Interviewer: The target is CopZ, a bacterial copper chaperone. Which part of it are we looking at?

Designer: A surface made of strands, loops and part of a helix. Every structure and outcome here is computed, and none comes from a measurement.

Interviewer: The target sequence is: MATVTLKVEGMSCNHCKEAVEGSLKKLPGVKSAVVDLDAKTATVTYEEGAVSVDQMKKAVEDQGYDVV

The starting nanobody, numbered sequentially rather than by an antibody scheme, is: DVQLVESGGGLVQPGGSLRLSCAASGRSLSRLLVGWFRQAPGKAREFVVAILEEIIFEDAVSLEGRFTISRDNAKNTVYLQINSLRPEDTAVYYCASRSSSDSEFFTSPERYDYWGQGTLVTVSS

A model of the two together, with the target as the first chain:
């Protein structure tokens, strides 16, 4: 199991948090995804090899937010 | 092409804090995966934490959030902040870098191309 923390700009509300968390949780091998609006982060725990960081970045960007 | 030099190690008491530095020359670390590893006497080299741009990589086996990585691109330097130090944290701490932004299998020391000489952290018992 691996954990990655992404810096995400543009999230301002619980609706944004839920959208980002939901899109990340749909990725194969993701065990959890937790957004912290104050820190502007998304923390993903996942099975290494089942999903890549690039796929996570794409999922967040597809929701309309920037991954730094 | 990258030369890495760690500093900031020393003797500390349990519960104390240290900040280690990894200064790079020859190439910018700004787009490279950079990680911290440690090796206690008689043990294998162990992954601590890594960074790629603003992305933080951790082993899911918790170090209880006591280890925080950061970077200063203007100084071409990566830092490791170690808090709430314990005697079992006693080890030589190594900074390592890949030659690219590849982050697959980031916990595997054999996947890192450049290594510093290490800085010793001793936590008294």

We begin with F to L at position 106, in the binder's CDR3 loop. The start has no reliable docked position, so F106's contacts are unknown. Before I order this change, is it predicted to hurt binding?

Designer: No, it actually helps, and this design becomes the running best. The backbone of L106 hydrogen-bonds to target E48. Phenylalanine has the same backbone, so perhaps the smaller side chain lets the loop settle.

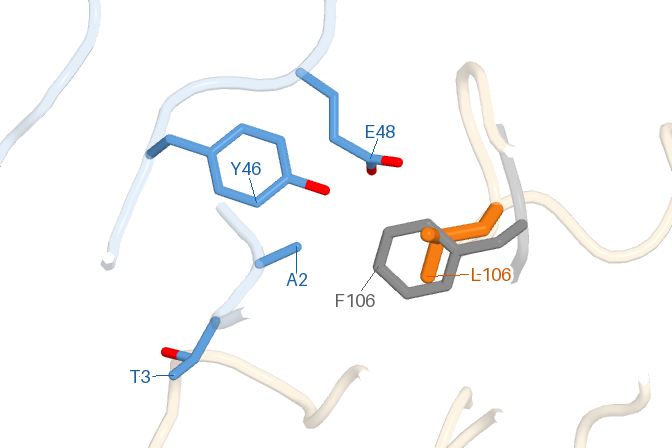
F to L at binder position 106, with the old side chain gray, the new one orange, and target A2, T3, Y46 and E48 blue. In every panel, a dashed line is a polar contact in that particular model; a bond that most other predictions lack is treated as absent in the text.

Interviewer: Take E to R at position 58, in CDR2, with S to G at 103, in CDR3. E58 bonds backbone to backbone with target T3, and S103 grazes target V53. Is the predicted effect on affinity positive, negative, or null?

Designer: Negative, so neither is kept. The binder no longer docks convincingly. Reversing a charge or loosening the loop with glycine could be responsible, but I can't separate them.

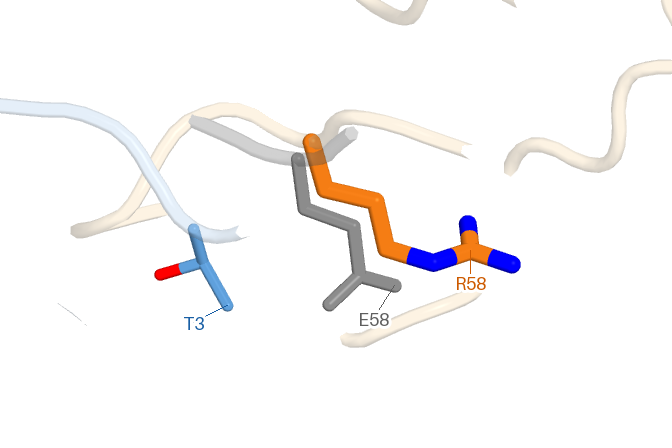
E to R at binder position 58, with target T3.

Interviewer: Claim: S to W at position 103, replacing that light touch on target V53, gives a better predicted binder than the running best. Agree or disagree?

Designer: Disagree; it is predicted to bind worse, and serine stays. No dependable binding arrangement emerges, possibly because tryptophan is too bulky here.

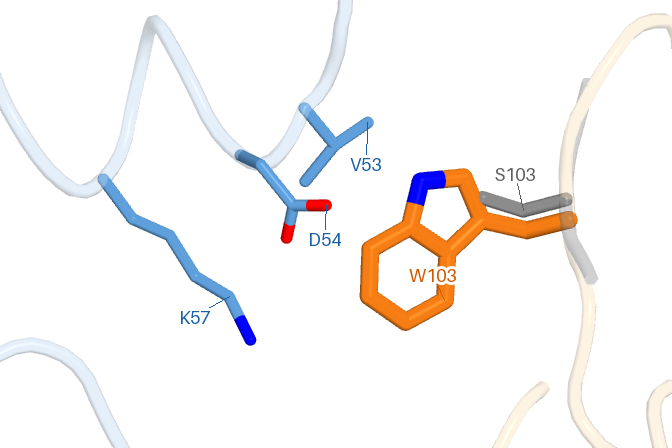
S to W at binder position 103, with target V53, D54 and K57.

Interviewer: Binder D59 brushes target M1, while F105 lies against target E48 and G49 and bonds to E48 through its backbone. Statement: D to P at position 59 with F to L at 105 would impair recognition. True?

Designer: Not true; predicted recognition stays about steady, and the running best stands. P59 brushes target T3. L105 keeps the bond and packing with E48 but loses G49, and binder A60 loses its backbone bond to target M1 and its packing on A2. The contacts don't explain why these losses cost so little.

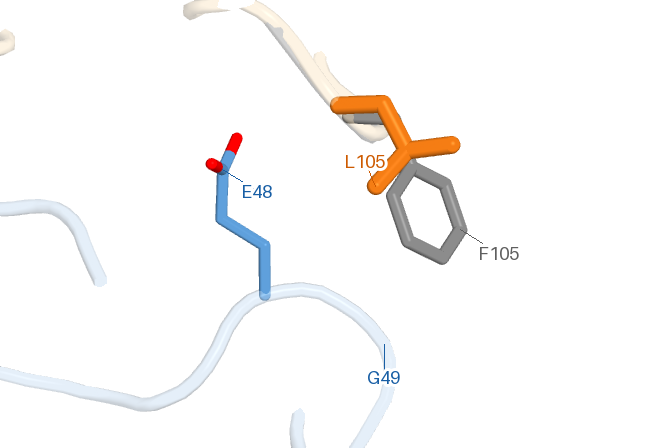
F to L at binder position 105, with target E48 and G49.

Interviewer: Should L to I at position 106, whose backbone bonds to target E48, be considered a gain-of-binding change?

Designer: Yes, it gains predicted binding and is carried forward. The bond to E48 is the same, so contacts don't account for it. Isoleucine branches closer to the backbone and may steady the loop's shape.

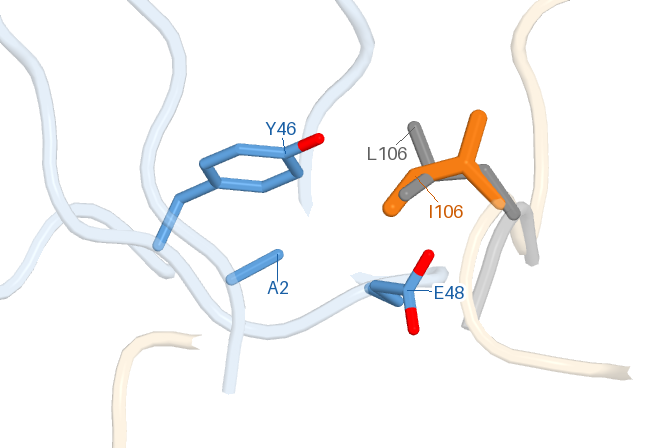
L to I at binder position 106, with target A2, Y46 and E48.

Interviewer: Now F to Q at position 105 with T to F at 107. F105 holds target E48 and G49, while T107 rests against E48 and hydrogen-bonds to it through backbone and side chain. Does predicted binding get worse or better?

Designer: Far worse, most likely, so both are dropped. No credible complex forms in the prediction. Position 107 loses its hydroxyl and 105 its nonpolar ring, and either could undermine the hold on E48.

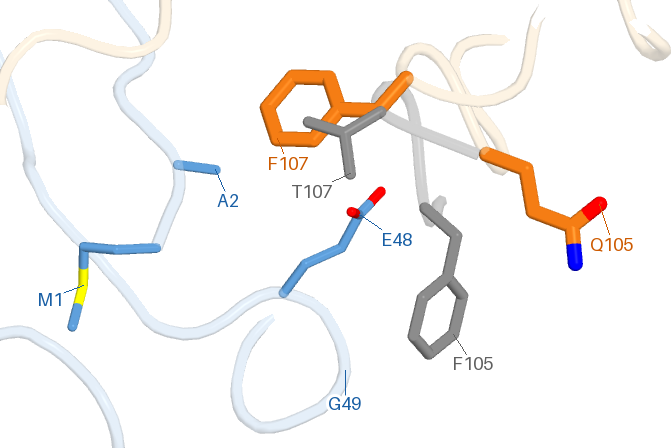
T to F at binder position 107 and F to Q at 105, with target M1, A2, E48 and G49.

Interviewer: Before I order E to D at position 58, which pairs with the backbone of target T3, is it expected to hurt binding?

Designer: Yes, predicted binding suffers, and glutamate stays. D58 keeps the pairing, but binder A60 loses its packing on target M1 and A2, and binder T107 loses its backbone bond to E48. The charge is unchanged, so the shorter side chain may shift how the binder sits.

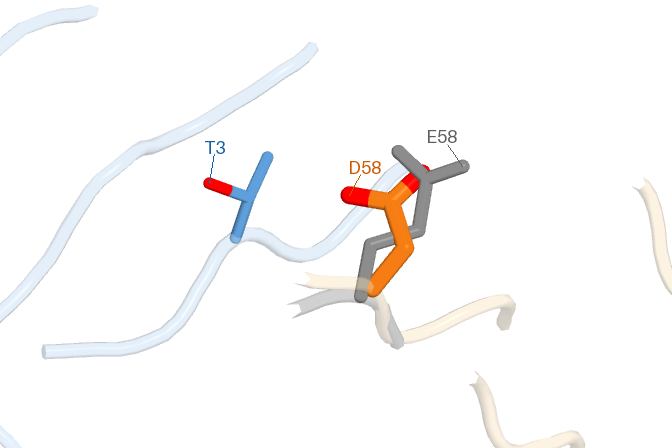
E to D at binder position 58, with target T3.

Interviewer: Consider E to V at position 54, in CDR2, with F to Y at 105. E54 skims target T5 and V68; F105 has its backbone bond to E48 and packs against E48 and G49. Is the computed effect on affinity positive, negative, or null?

Designer: Positive, and both join the running best. V54 nestles against target V68. Y105 keeps the packing, though its backbone bond is absent in this model. Valine against valine is a plausible hydrophobic gain, but neither change can take sole credit.

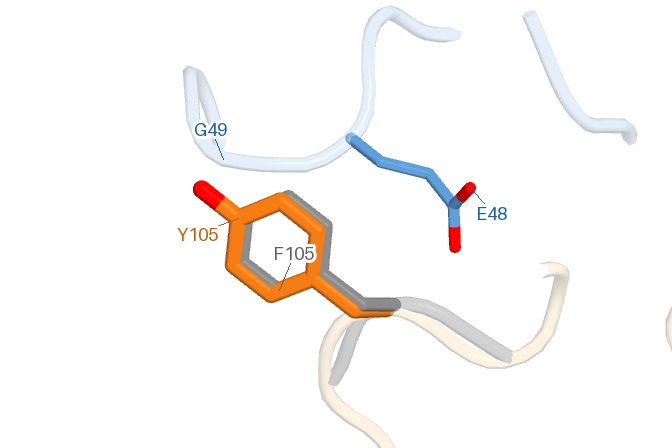
F to Y at binder position 105, with target E48 and G49.

Interviewer: Claim: S to L at position 103, where serine only just reaches target V53, improves on the running best. Agree or disagree?

Designer: Disagree; predicted binding is about equal, so this design isn't adopted. L103 does pack against V53, but that added contact seems insufficient by itself.

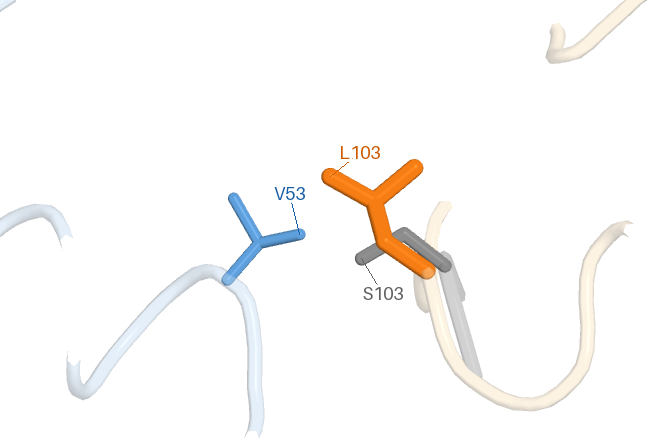
S to L at binder position 103, with target V53.

Interviewer: Statement: L to Y at position 52, together with S to L at 103, would impair recognition. L52, in CDR2, has no lasting contact with the target, and S103 still grazes V53. True?

Designer: Not true; predicted recognition improves, and both are kept. L103 sits against V53, while Y52 makes no consistent target contact. Since L103 alone is neutral, tyrosine appears to matter, by itself or in partnership with it. It might support the binder's loops, but the contacts don't show how.

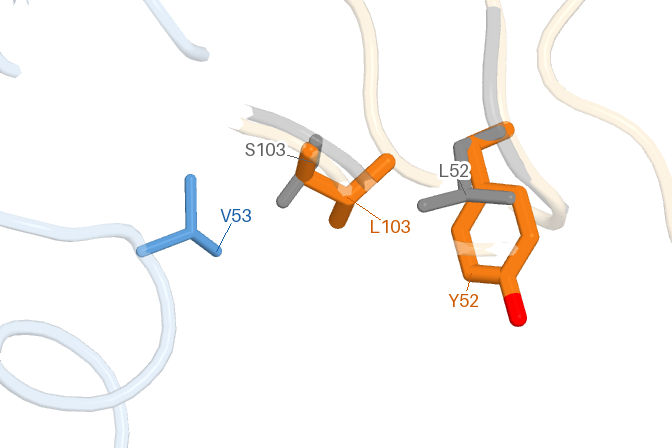
S to L at binder position 103 and L to Y at 52, with target V53.

Interviewer: Binder E104 leans on target S52. Y105 lies against target E48 and G49, and now shows the backbone bond to E48. Should E to R at position 104 with Y to E at 105 count as a gain of binding?

Designer: No, it loses a great deal of predicted binding and is discarded. The binder has no trustworthy placement. A glutamate at 105 may be repelled by target E48, though the charge reversal at 104 could also contribute.

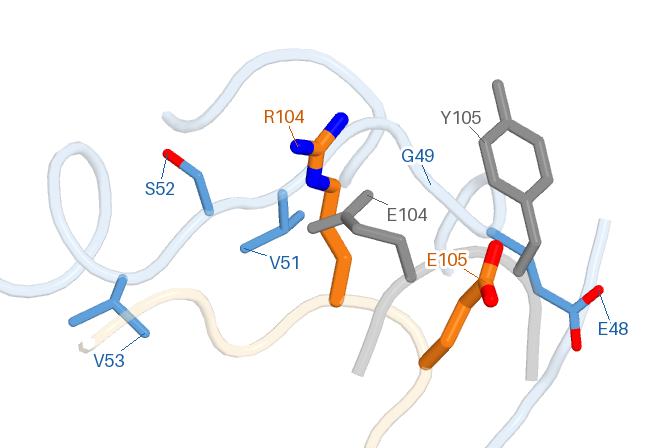
E to R at binder position 104 and Y to E at 105, with target E48, G49, V51, S52 and V53.

Interviewer: Does modelled binding get worse or better with L to D at position 103, where leucine presses against target V53?

Designer: Much worse, most likely, so leucine stays. D103 still lies against V53, which probably means partly stripping water from a charge that valine cannot compensate. Serine, polar but uncharged, would largely escape that cost.

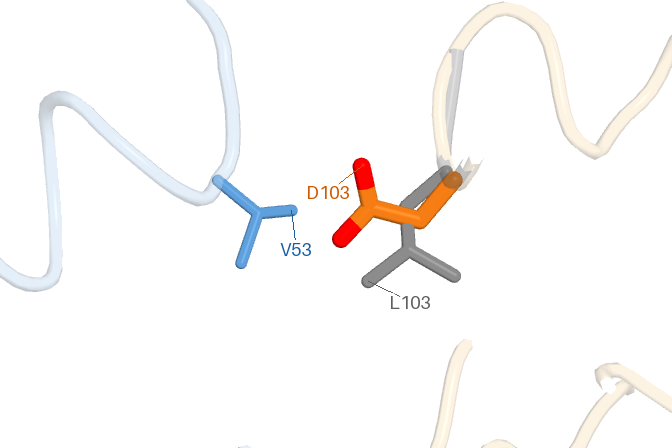
L to D at binder position 103, with target V53.

Interviewer: Take I to T at position 106 with T to A at 107. Both old residues bond to target E48 through their backbones, and T107 adds packing and a side-chain bond. Before I order it, does it hurt binding?

Designer: Yes, predicted binding suffers badly, and neither is kept. T106 retains its bond, but A107 has no stable target contact, and binder A60 loses its backbone bond to target M1. Losing T107's hold on E48 is a likely cause, although the change at 106 may share the blame.

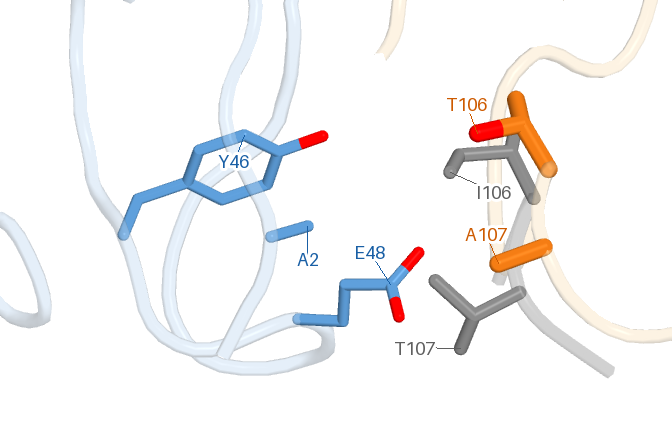
T to A at binder position 107 and I to T at 106, with target A2, Y46 and E48.

Interviewer: For D to N at position 59, which lightly touches target M1, is the predicted effect on affinity positive, negative, or null?

Designer: Positive, and N59 enters the running best. It touches M1 just as lightly, so contacts offer no explanation. Removing a negative charge may help an acidic loop approach an acidic target, though proline also removes it and brings no gain in its paired design.

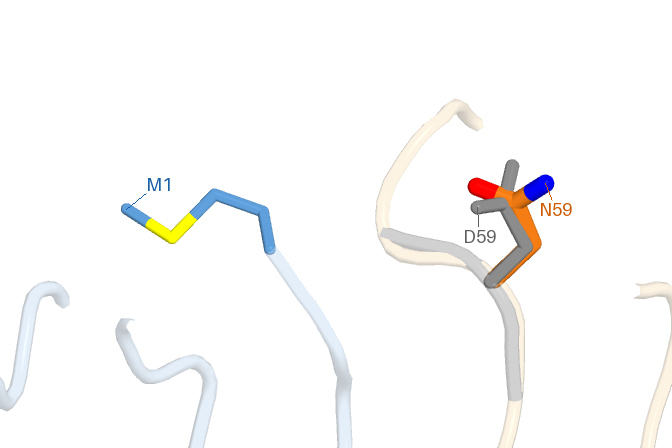
D to N at binder position 59, with target M1.

Interviewer: Claim: V to P at position 54, where valine rests on target V68, makes a better binder than the running best. Agree or disagree?

Designer: Disagree; it is computed to bind worse, and valine remains. P54 contacts target K7 as well as V68, but proline's constrained backbone may distort CDR2 enough to outweigh that.

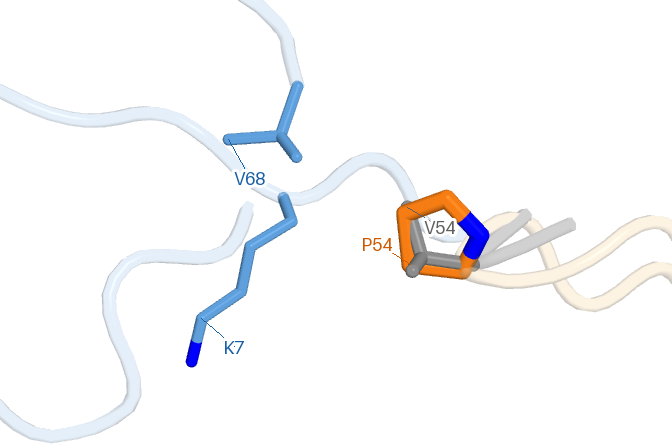
V to P at binder position 54, with target K7 and V68.

Interviewer: Statement: I to L at position 106, where the backbone bonds to target E48, would impair recognition. True?

Designer: True, predicted recognition is severely impaired, so isoleucine stays. L106 makes the same bond, leaving the loss unexplained by contacts. Isoleucine beats leucine in both backgrounds, which suggests that side-chain shape matters to this loop.

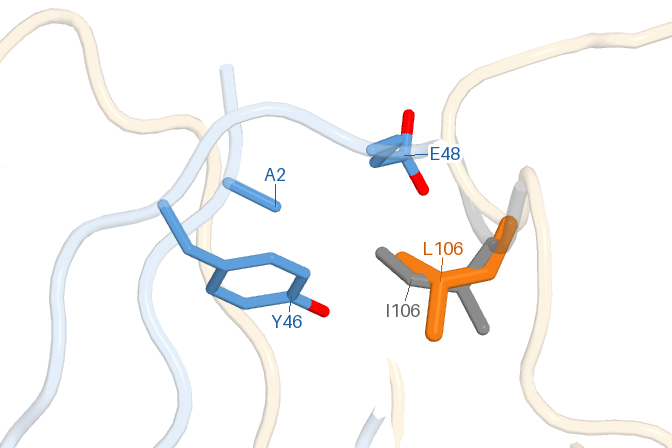
I to L at binder position 106, with target A2, Y46 and E48.

Interviewer: Binder I55, in CDR2, packs against target L6, and Y105 holds target E48 and G49. Should I to F at position 55 with Y to V at 105 be considered a gain of binding?

Designer: No, predicted binding falls sharply, and both are rejected. The design finds no convincing position on the target. Phenylalanine may crowd the space by L6, or valine may cover E48 and G49 poorly.

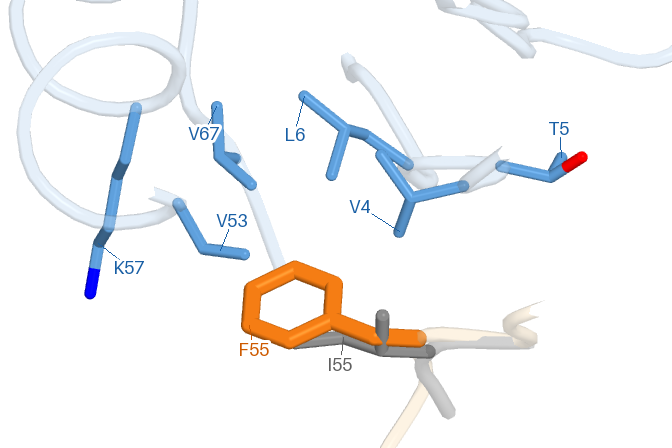
I to F at binder position 55, with target V4, T5, L6, V53, K57 and V67.

Interviewer: What about Y to F at position 105 alone, where tyrosine covers target E48 and G49 and has a backbone bond to E48? Is binding expected to get worse or better?

Designer: Most likely neither, so the running best keeps tyrosine. F105 makes the same contacts, suggesting the hydroxyl is dispensable. That also hints that V54 drives the earlier paired gain, although the background differs.

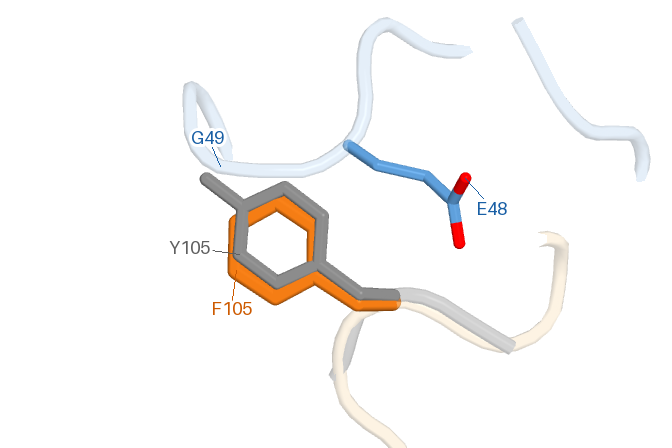
Y to F at binder position 105, with target E48 and G49.

Interviewer: Consider I to L at position 55 with T to P at 107. I55 rests against target L6, and T107 packs and hydrogen-bonds with target E48. Before it goes on the order sheet, does it hurt binding?

Designer: Yes, predicted binding suffers greatly, and neither is kept. The docking becomes unreliable. Proline has neither a backbone NH nor a hydroxyl to offer E48, and leucine may fit differently against L6; their effects can't be separated.

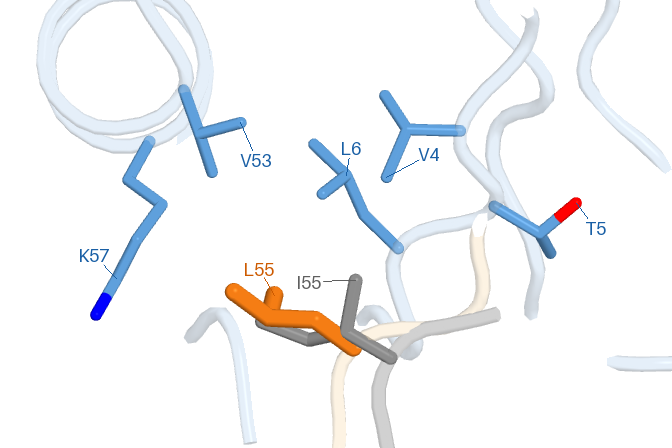
I to L at binder position 55, with target V4, T5, L6, V53 and K57.

Interviewer: Which design is best overall?

Designer: The one carrying Y52, V54, N59, L103, Y105 and I106. It is predicted to bind far better than the start, with a confidently modelled interface.

Its sequence is: DVQLVESGGGLVQPGGSLRLSCAASGRSLSRLLVGWFRQAPGKAREFVVAIYEVIIFENAVSLEGRFTISRDNAKNTVYLQINSLRPEDTAVYYCASRSSSDLEYITSPERYDYWGQGTLVTVSS

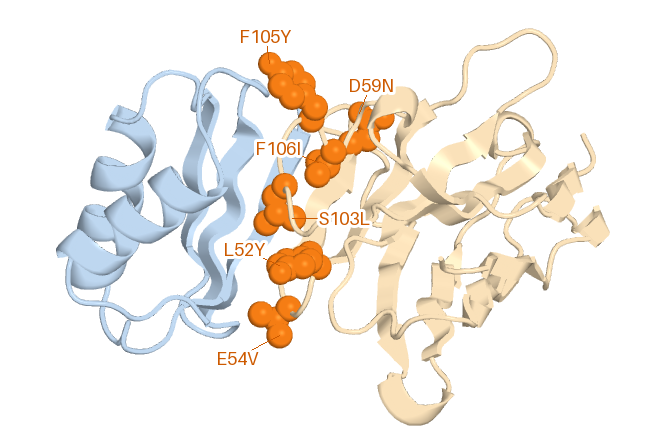
The whole final complex, with the target pale blue, the binder pale orange, and side chains that differ from the start as orange spheres.

Interviewer: So what does this target want from a binder?

Designer: The predictions favor a CDR2 that runs along the target's first strand, with binder I56 and E58 pairing backbone to backbone with target T5 and T3. Nonpolar side chains flank that pairing: binder V54 on target V68, I55 on L6, F57 on V4 and V53, and framework A60 on M1 and A2.

In CDR3, they favor backbone bonds from positions 105 to 107 to target E48, with either aromatic ring, Y or F, at 105, isoleucine at 106, and threonine adding its hydroxyl at 107. Binder E104 rests on target S52, and 103 suits an uncharged side chain of moderate size beside target V53. Binder Y52, alongside L103, and N59 are favored despite little or no direct contact.

They disfavor aspartate or tryptophan at 103, proline at 54, and even the conservative swaps to aspartate at 58 and leucine at 106. Designs replacing I55 or T107 all fare far worse, though always with another change present, so those residues are safest left alone.